# Reading an antibody interface with a CRM domain

The target, a CRM domain-containing protein from Gammaproteobacteria: MAISNEQRKAYRAIGHQLNPIVTIASNGLTEGVIEELNRALDDHELIKIKVSVGDRELKKEVIAEVLKISKAELVQQIGNTALLIRRNPKAKPNLSNLKRL

The starting antibody Fv: VH: QVQLVQSGAEVKKPGSSVKVSCKASGGKLKYYTISWVRQAPGQGLEWMGGIFPYLDETNYAQKFQGRVTITADESTSTAYMELSSLRSEDTAVYYCARSNGVIVFAGPFDVWGQGTMVTVSS VL: QSVLTQPPSVSGAPGQRVTISCTGGNSNKLFRYLVHWYQQLPGAAPKLLIYGNKKPSSGVPDRFSGSQSGTSASLAITGLQADDEADYYCQSGDLKSKRRFFGGGTQLTVL

Modelled complex:
Amino acid sequence: MAISNEQRKAYRAIGHQLNPIVTIASNGLTEGVIEELNRALDDHELIKIKVSVGDRELKKEVIAEVLKISKAELVQQIGNTALLIRRNPKAKPNLSNLKRL
Amino acid sequence: QVQLVQSGAEVKKPGSSVKVSCKASGGKLKYYTISWVRQAPGQGLEWMGGIFPYLDETNYAQKFQGRVTITADESTSTAYMELSSLRSEDTAVYYCARSNGVIVFAGPFDVWGQGTMVTVSS
Amino acid sequence: QSVLTQPPSVSGAPGQRVTISCTGGNSNKLFRYLVHWYQQLPGAAPKLLIYGNKKPSSGVPDRFSGSQSGTSASLAITGLQADDEADYYCQSGDLKSKRRFFGGGTQLTVL
Repeated sequence: MAISNEQRKAYRAIGHQLNPIVTIASNGLTEGVIEELNRALDDHELIKIKVSVGDRELKKEVIAEVLKISKAELVQQIGNTALLIRRNPKAKPNLSNLKRL
Repeated sequence: QVQLVQSGAEVKKPGSSVKVSCKASGGKLKYYTISWVRQAPGQGLEWMGGIFPYLDETNYAQKFQGRVTITADESTSTAYMELSSLRSEDTAVYYCARSNGVIVFAGPFDVWGQGTMVTVSS
Repeated sequence: QSVLTQPPSVSGAPGQRVTISCTGGNSNKLFRYLVHWYQQLPGAAPKLLIYGNKKPSSGVPDRFSGSQSGTSASLAITGLQADDEADYYCQSGDLKSKRRFFGGGTQLTVL
């Protein structure tokens, strides 16, 4: 289900507090990066990522691929950062950025 | 160690199709792209296309668009390349090669199959 | 038709240094990020030699090195040996169209 406008607003508010936890750079969207991304989403549900690829159109393509692979939704993109949401009913309250913040 | 093992040599008539297989042994293809690269006798390497099986994403070189179909079966760790409407100019060795991650990045081909000779003659 | 231009051949004596150039067209973005090099011995499949412009693949001796400047990349081979006689290919890609390109290949002869 797509997130509501009210949920999106709430997620952005929380996201301002977050530092990027996954970085995608010139080595690309490799197995290791994909696994790190999925673990971060499983644990924290709402995460910020950094996409440092040096080209605006490539950044868009990378973010699109991230969304396809992770099945996360894009909450916000500012510069080289993107805020992603993927809910996990089994996420621990002390790890989920939706519950601990 | 991951190895890519390809199907055997084929002799085909013009106008027919060929389907070459590429099986990964000793590893999985889940987050890897499989590309197909051909080499005509005495010529250089030519990238034909590739597949990222996890998303069923394919990309083809412009030259082969419409004649090549690349597929994968994750359950058997096998990729396939089918080239249709064969011509004598399609006589070549066909290699599969893998790269880590999605096609959107130009990662290296770190593992290569042994090659499959396809001869097109009447 | 190759987007990447390599000299058709180079030669050197044993112990010498040779370089193989790989020059791209107008796409500076392709060379800014990734150029890879492959060695193809006679009758064999290609083998990854150098990736990401300068990183050696597993088991590649230090006498093989890569570099990149502007729209040009280079493979250098020092201490040239008879076993280095092979074809060498550079490879890059257009990340936006998700297409890959090989150079035309360079035949290295050890004299």

The site combines a loop from Ser26 to Thr30, a helical stretch including Glu31 and Ile34, and Asp55 with the following helix from Glu57 to Ile69. Antibody residues are marked VH or VL and numbered sequentially along each chain; unmarked residues belong to the target. All structures and binding outcomes here are predictions, with no measured affinities behind them. Each design is compared with the working design, the best so far.

## VH p.Val102Ala

VH Val102, in CDR-H3, rests on Leu29 and shares a backbone hydrogen bond with it. What does a smaller side chain do?

The replacement is predicted to improve binding and enters the working design. VH Ala102 lies against Glu65, while VH Phe105 reaches Ile24 and VL Arg32 forms a salt bridge with Asp55. Less bulk may let the loops settle more closely.

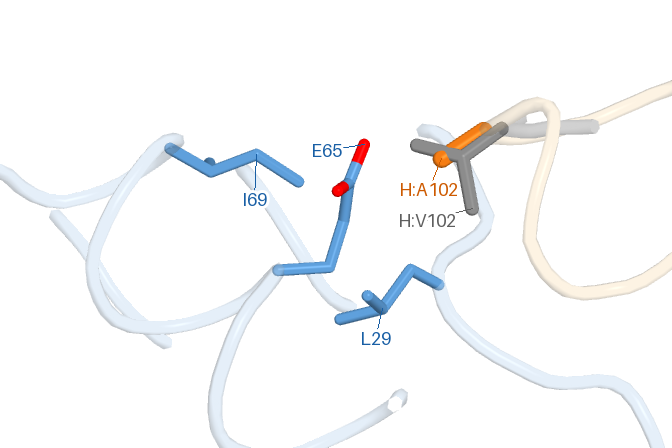
VH p.Val102Ala near Leu29, Glu65 and Ile69, with the old side chain gray, the new one orange and target residues blue. Dashes in these pictures mark polar contacts in a single prediction; the text goes by what most predictions agree on, which may be fewer bonds.

## VL p.Leu95Val

VL Leu95, in CDR-L3, touches the target's Glu57, Leu58 and Glu61. How does a shorter hydrophobe compare?

Predicted binding is essentially unchanged, so the working design stands. Valine gives up Glu57 but keeps Leu58 and Glu61, which apparently suffices.

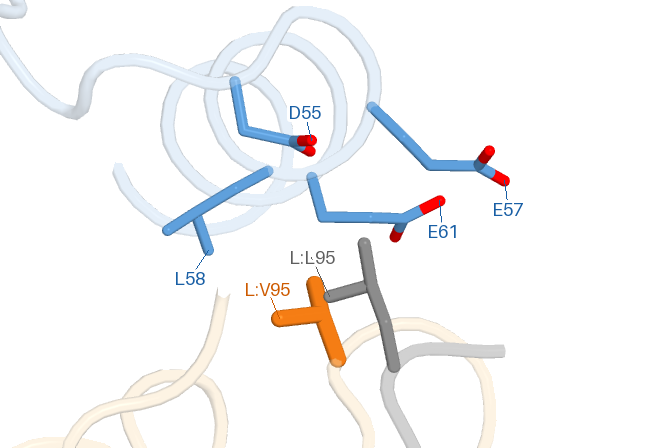
VL p.Leu95Val beside the target's Asp55, Glu57, Leu58 and Glu61.

## VH p.Gly101Arg with VL p.Arg32Gly and p.Lys96Ser

VH Gly101 grazes Leu29 and Thr30, VL Arg32 pairs with Asp55 and touches Glu57, and VL Lys96 has no stable contact. What follows from redistributing these charges?

A large loss is predicted, and the design is dropped. VH Arg101 bonds to the Leu29 backbone and pairs with Glu65, but sits near positive Lys68. Neither new VL residue holds the target. That repulsion or the missing Asp55 bridge could be responsible.

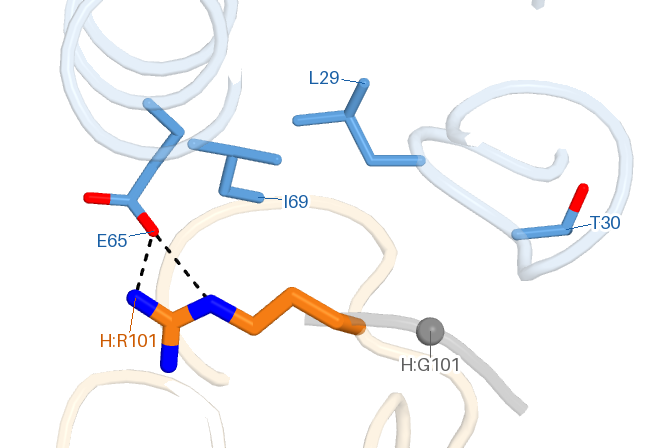
VH p.Gly101Arg with Leu29, Thr30, Glu65 and Ile69.

## VH p.Leu55Pro

VH Leu55, in CDR-H2, leans on Lys68 and Ile69. What happens with proline there?

Proline is predicted to impair binding severely and is not kept. It touches the same residues, so local contacts explain little. Its constrained backbone may suit this loop poorly.

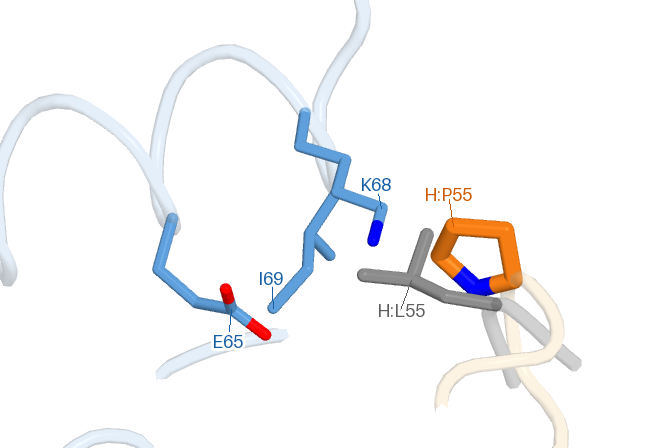
VH p.Leu55Pro next to Glu65, Lys68 and Ile69.

## VH p.Glu57His

VH Glu57 forms a salt bridge with Lys68 but lies close to negative Glu65. On balance, what does removing its charge do?

The result is a large predicted loss, and glutamate stays. Histidine only brushes both residues, suggesting that the attraction to Lys68 outweighs the repulsion from Glu65.

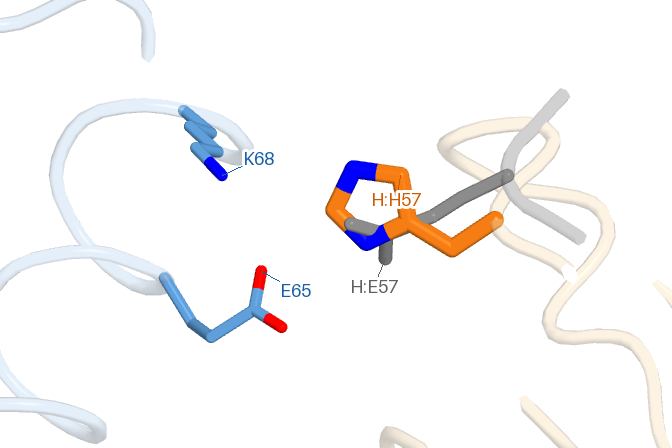
VH p.Glu57His facing Glu65 and Lys68.

## VH p.Asn100Leu

VH Asn100, in CDR-H3, sits against Thr30. How does a nonpolar residue of similar size fare?

Leucine is predicted to impair binding and is set aside. It leaves Thr30 and scarcely reaches Asn27. This polar spot probably suits an amide, which in the starting model also hydrogen-bonds to the Glu31 backbone.

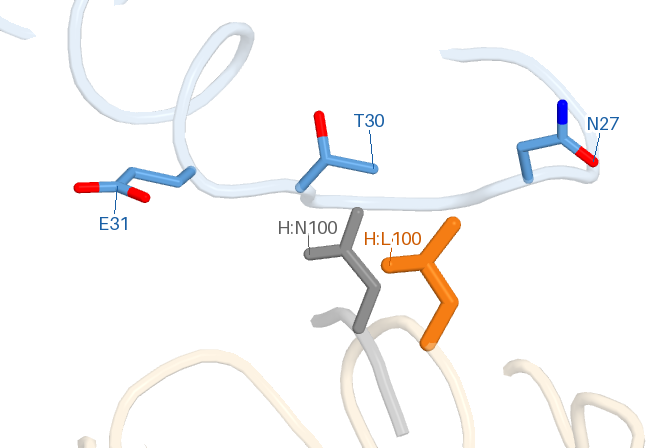
VH p.Asn100Leu near Asn27, Thr30 and Glu31.

## VH p.Tyr31His, p.Leu55Met and p.Glu57His

VH Tyr31 covers Glu31 and Ile34, VH Leu55 touches Lys68 and Ile69, and VH Glu57 pairs with Lys68. What comes of replacing all three?

This design is discarded with a large predicted loss. The complex cannot be modelled reliably, leaving its contacts unknown. VH p.Glu57His is costly alone, so the other replacements cannot be judged.

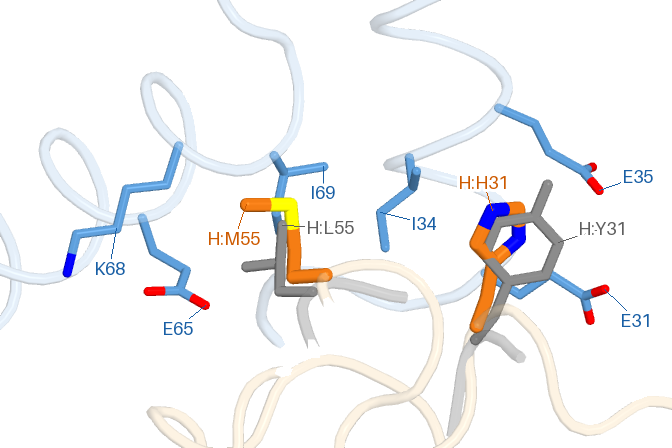
VH p.Tyr31His and p.Leu55Met with Glu31, Ile34, Glu35, Glu65, Lys68 and Ile69.

## VL p.Leu95Val and p.Ser97Leu

VL Leu95 meets the target's Glu57, Leu58 and Glu61, while VL Ser97 has no lasting contact. How does this pair of replacements perform?

Together they are predicted to impair binding, and neither is adopted. Valine keeps Leu58 and Glu61, the new leucine finds no partner, and VL Lys98 loses its salt bridge to Glu61. Since valine alone is neutral, VL Leu97 is the likelier cause, perhaps by disturbing the loop.

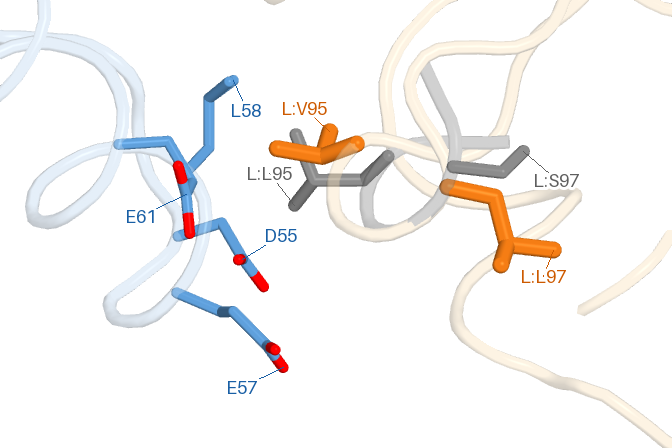
VL p.Leu95Val and p.Ser97Leu beside the target's Asp55, Glu57, Leu58 and Glu61.

## VH p.Tyr32Arg with VL p.Leu95Val

VH Tyr32, in CDR-H1, makes only glancing contact with Glu31, and VL Leu95 still lies on Glu57, Leu58 and Glu61. What do arginine and valine bring?

They bring a predicted gain, and both join the working design. VH Arg32 lies against Glu31 and forms a salt bridge, while VL Val95 touches Glu57 and Leu58. Valine alone makes little difference, so the new charge pair probably drives the gain.

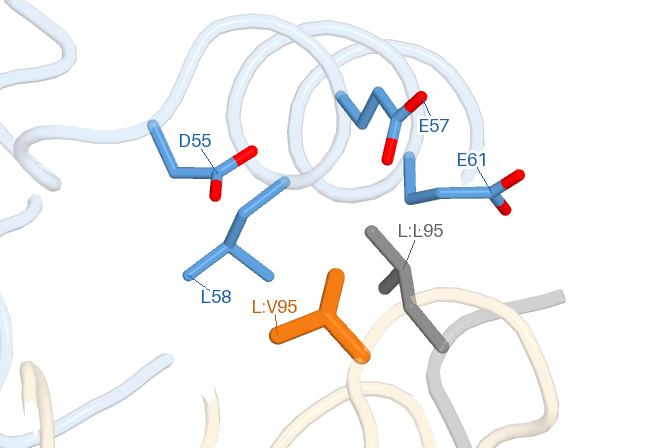
VL p.Leu95Val with the target's Asp55, Glu57, Leu58 and Glu61.

## VH p.Leu55Phe

VH Leu55 still rests on Lys68 and Ile69. What is the effect of an aromatic ring?

Phenylalanine is predicted to impair binding sharply, so leucine remains. No dependable binding geometry emerges to explain why. Taken with proline, the result suggests that shape matters here as well as hydrophobicity.

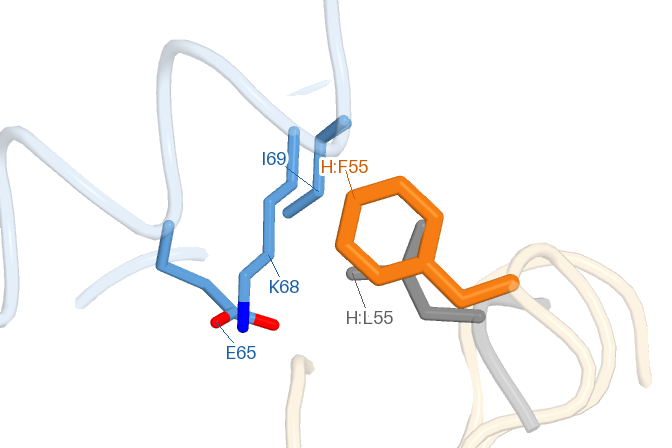
VH p.Leu55Phe near Glu65, Lys68 and Ile69.

## VH p.Tyr31Thr and p.Phe52Tyr

VH Tyr31 covers Glu31 and Ile34 and hydrogen-bonds to Asn38; VH Phe52 touches Ile69. What happens when one ring goes and the other gains a hydroxyl?

A large predicted loss rules the pair out. Threonine hydrogen-bonds to Glu31 but reaches neither Ile34 nor Asn38, and VH Tyr52 stays on Ile69. Uncovering Ile34 is a plausible cost, though the hydroxyl may also contribute.

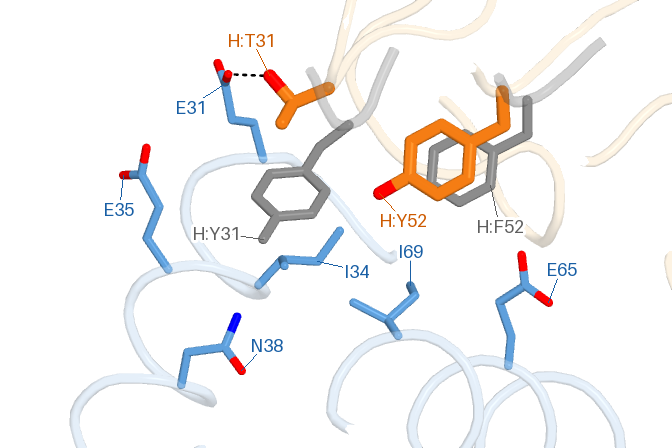
VH p.Tyr31Thr and p.Phe52Tyr with Glu31, Ile34, Glu35, Asn38, Glu65 and Ile69.

## VH p.Arg32Asn, p.Tyr54Ala and p.Asn100Leu

VH Arg32 pairs with Glu31, VH Tyr54 touches Ile69, and VH Asn100 meets Thr30 and bonds to the Glu31 backbone. How does the interface respond?

The replacements are predicted to impair binding heavily and are not retained. None of the new residues keeps a stable contact. Losing both polar links to Glu31 and some cover over Ile69 likely adds up, although the shares are unknown.

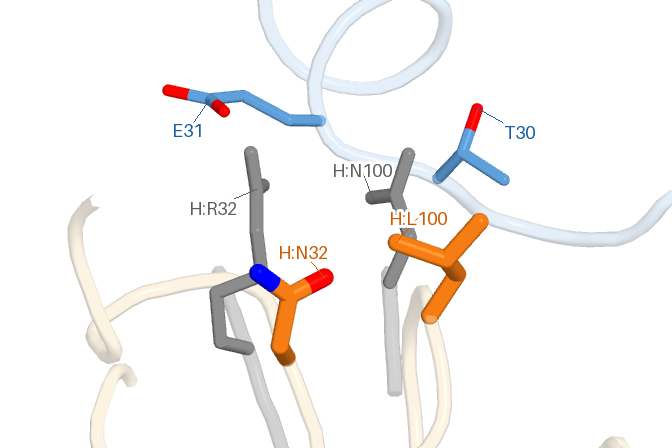
VH p.Asn100Leu and p.Arg32Asn beside Thr30 and Glu31.

## VH p.Gly101Asn with VL p.Lys29Ile and p.Tyr33Phe

VH Gly101 skims Leu29, Thr30 and Glu31, while VL Lys29 and VL Tyr33, in CDR-L1, have no persistent contacts. What does changing these positions do?

The combination is predicted to improve binding and becomes the working design. VL Phe33 settles on Leu58, VH Asn101 brushes Asn27 through Leu29, and VL Ile29 stays clear. Elsewhere, VH Tyr31 reaches Ile69 and VH Ile103 meets Val62. Better nonpolar packing may explain the gain, but no single replacement can be credited.

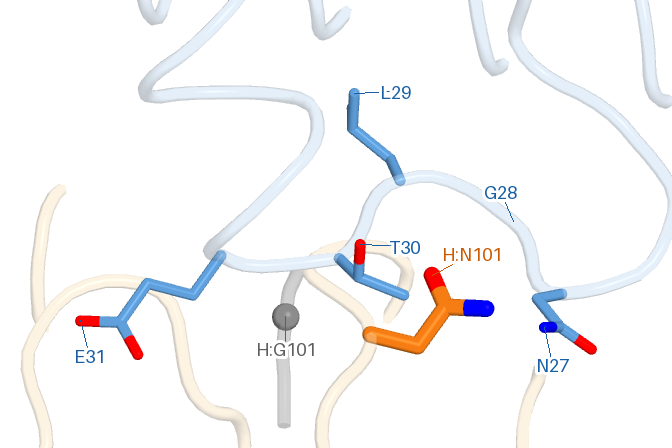
VH p.Gly101Asn alongside Asn27, Gly28, Leu29, Thr30 and Glu31.

## VH p.Asn101Gln with VL p.Phe33Pro

VH Asn101 lightly touches Asn27 through Leu29, and VL Phe33 lies on Leu58. How do a longer amide and a proline compare?

Predicted binding holds about level, and the working design is unchanged. Glutamine bonds to the Asn27 backbone and contacts Gly28, but proline hardly reaches Leu58 and VH Asn100 loses its hold on Thr30 and Glu31. These effects may cancel.

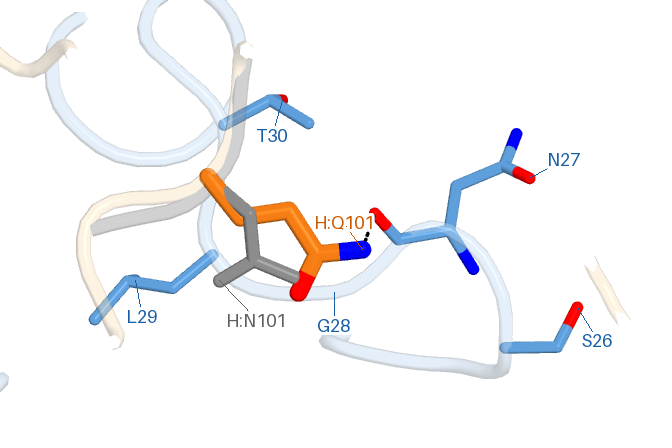
VH p.Asn101Gln with Ser26, Asn27, Gly28, Leu29 and Thr30.

## VH p.Glu57Lys with VL p.Val95Asp

VH Glu57 pairs with Lys68 near Glu65, and VL Val95 touches the target's Glu57 and Leu58. What follows from reversing one charge and adding another?

The predicted loss is large, and the design goes no further. The antibody shifts on the target, with VH Lys57 pairing with Glu65 and VL Asp95 approaching negative Asp55. The new bridge seems unable to offset that repulsion and the lost Lys68 and Leu58 contacts.

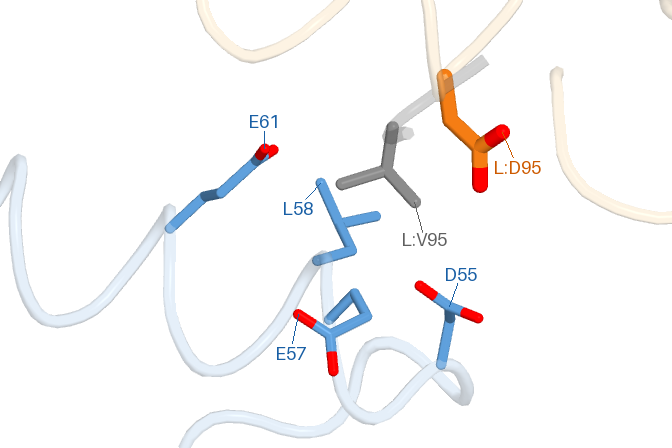
VL p.Val95Asp near the target's Asp55, Glu57, Leu58 and Glu61.

## VH p.Tyr31Asn

VH Tyr31 now spans Glu31, Ile34 and Ile69. What does a small amide do in its place?

Asparagine is predicted to impair binding, so tyrosine is kept. The amide touches Glu31 and Ile34 but not Ile69. The ring's broad surface probably matters, consistent with the losses in the threonine and histidine designs.

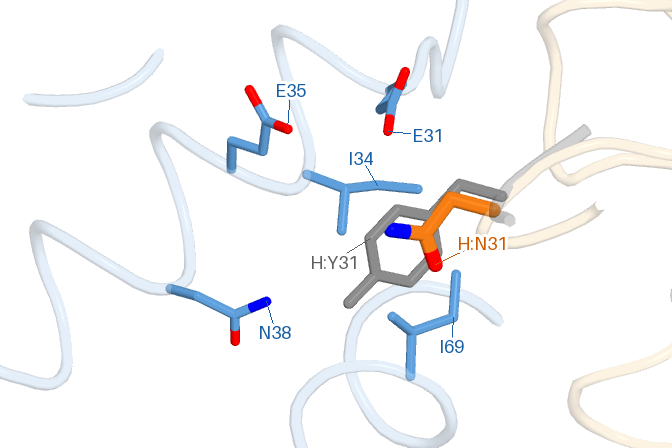
VH p.Tyr31Asn with Glu31, Ile34, Glu35, Asn38 and Ile69.

## VH p.Arg32Asn

VH Arg32 lies against Glu31 in a salt bridge. How does asparagine fare as the sole replacement?

It gives a predicted loss, and arginine stays. Asparagine only grazes Glu31, as tyrosine did, which supports the idea that this position benefits from a long, positive side chain.

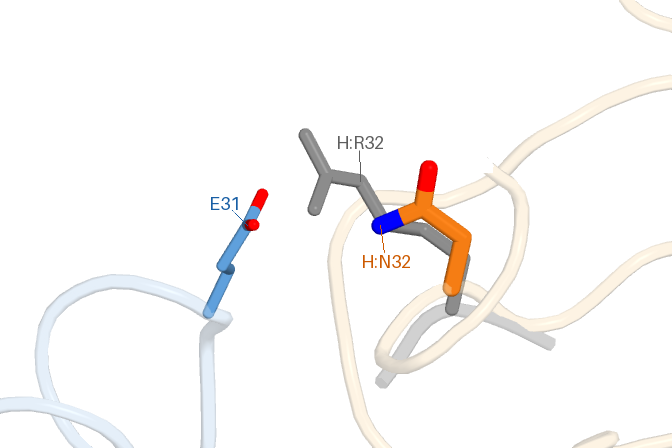
VH p.Arg32Asn facing Glu31.

## The resulting design

The best design carries VH p.Tyr32Arg, p.Gly101Asn and p.Val102Ala with VL p.Lys29Ile, p.Tyr33Phe and p.Leu95Val. It is predicted to bind far better than the starting antibody, with a confidently modelled interface.

Its sequences: VH: QVQLVQSGAEVKKPGSSVKVSCKASGGKLKYRTISWVRQAPGQGLEWMGGIFPYLDETNYAQKFQGRVTITADESTSTAYMELSSLRSEDTAVYYCARSNNAIVFAGPFDVWGQGTMVTVSS VL: QSVLTQPPSVSGAPGQRVTISCTGGNSNILFRFLVHWYQQLPGAAPKLLIYGNKKPSSGVPDRFSGSQSGTSASLAITGLQADDEADYYCQSGDVKSKRRFFGGGTQLTVL

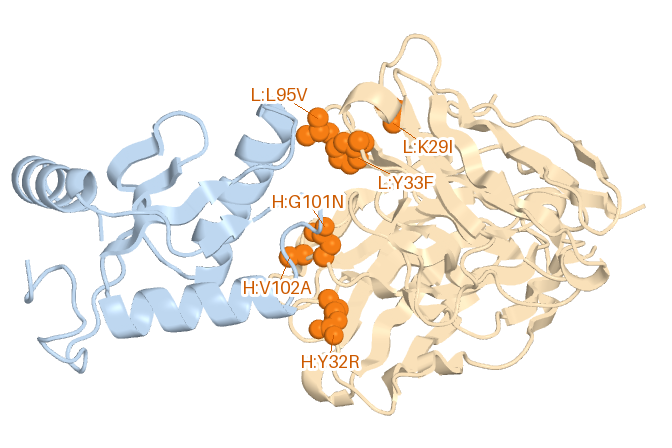
The whole final complex, with the target pale blue, the antibody pale orange and side chains that differ from the start as orange spheres.

## What this target wants from a binder

The predictions favor charges matched to individual partners: arginine at VH 32 for Glu31 and glutamate at VH 57 for Lys68. VL Arg32 and VL Lys98 also pair with Asp55 and Glu61, though neither is tested alone.

Along the helices, they favor nonpolar cover: tyrosine at VH 31 over Ile34 and Ile69, leucine at VH 55 against Lys68, and leucine or valine at VL 95 on Leu58. The rings of VH Phe52 and VH Tyr54 also meet Ile69, although their separate worth is unknown. Beside the Asn27 to Thr30 loop, the preference is for asparagine at VH 100 and a small alanine at VH 102, which in the final model shares a backbone hydrogen bond with Leu29. Either amide is accommodated at VH 101.

The predictions argue against shrinking VH Tyr31, putting proline or phenylalanine at VH 55, or placing leucine at VH 100 or VL 97. They also disfavor giving up the Lys68 salt bridge and, less certainly, bringing an acid close to Asp55.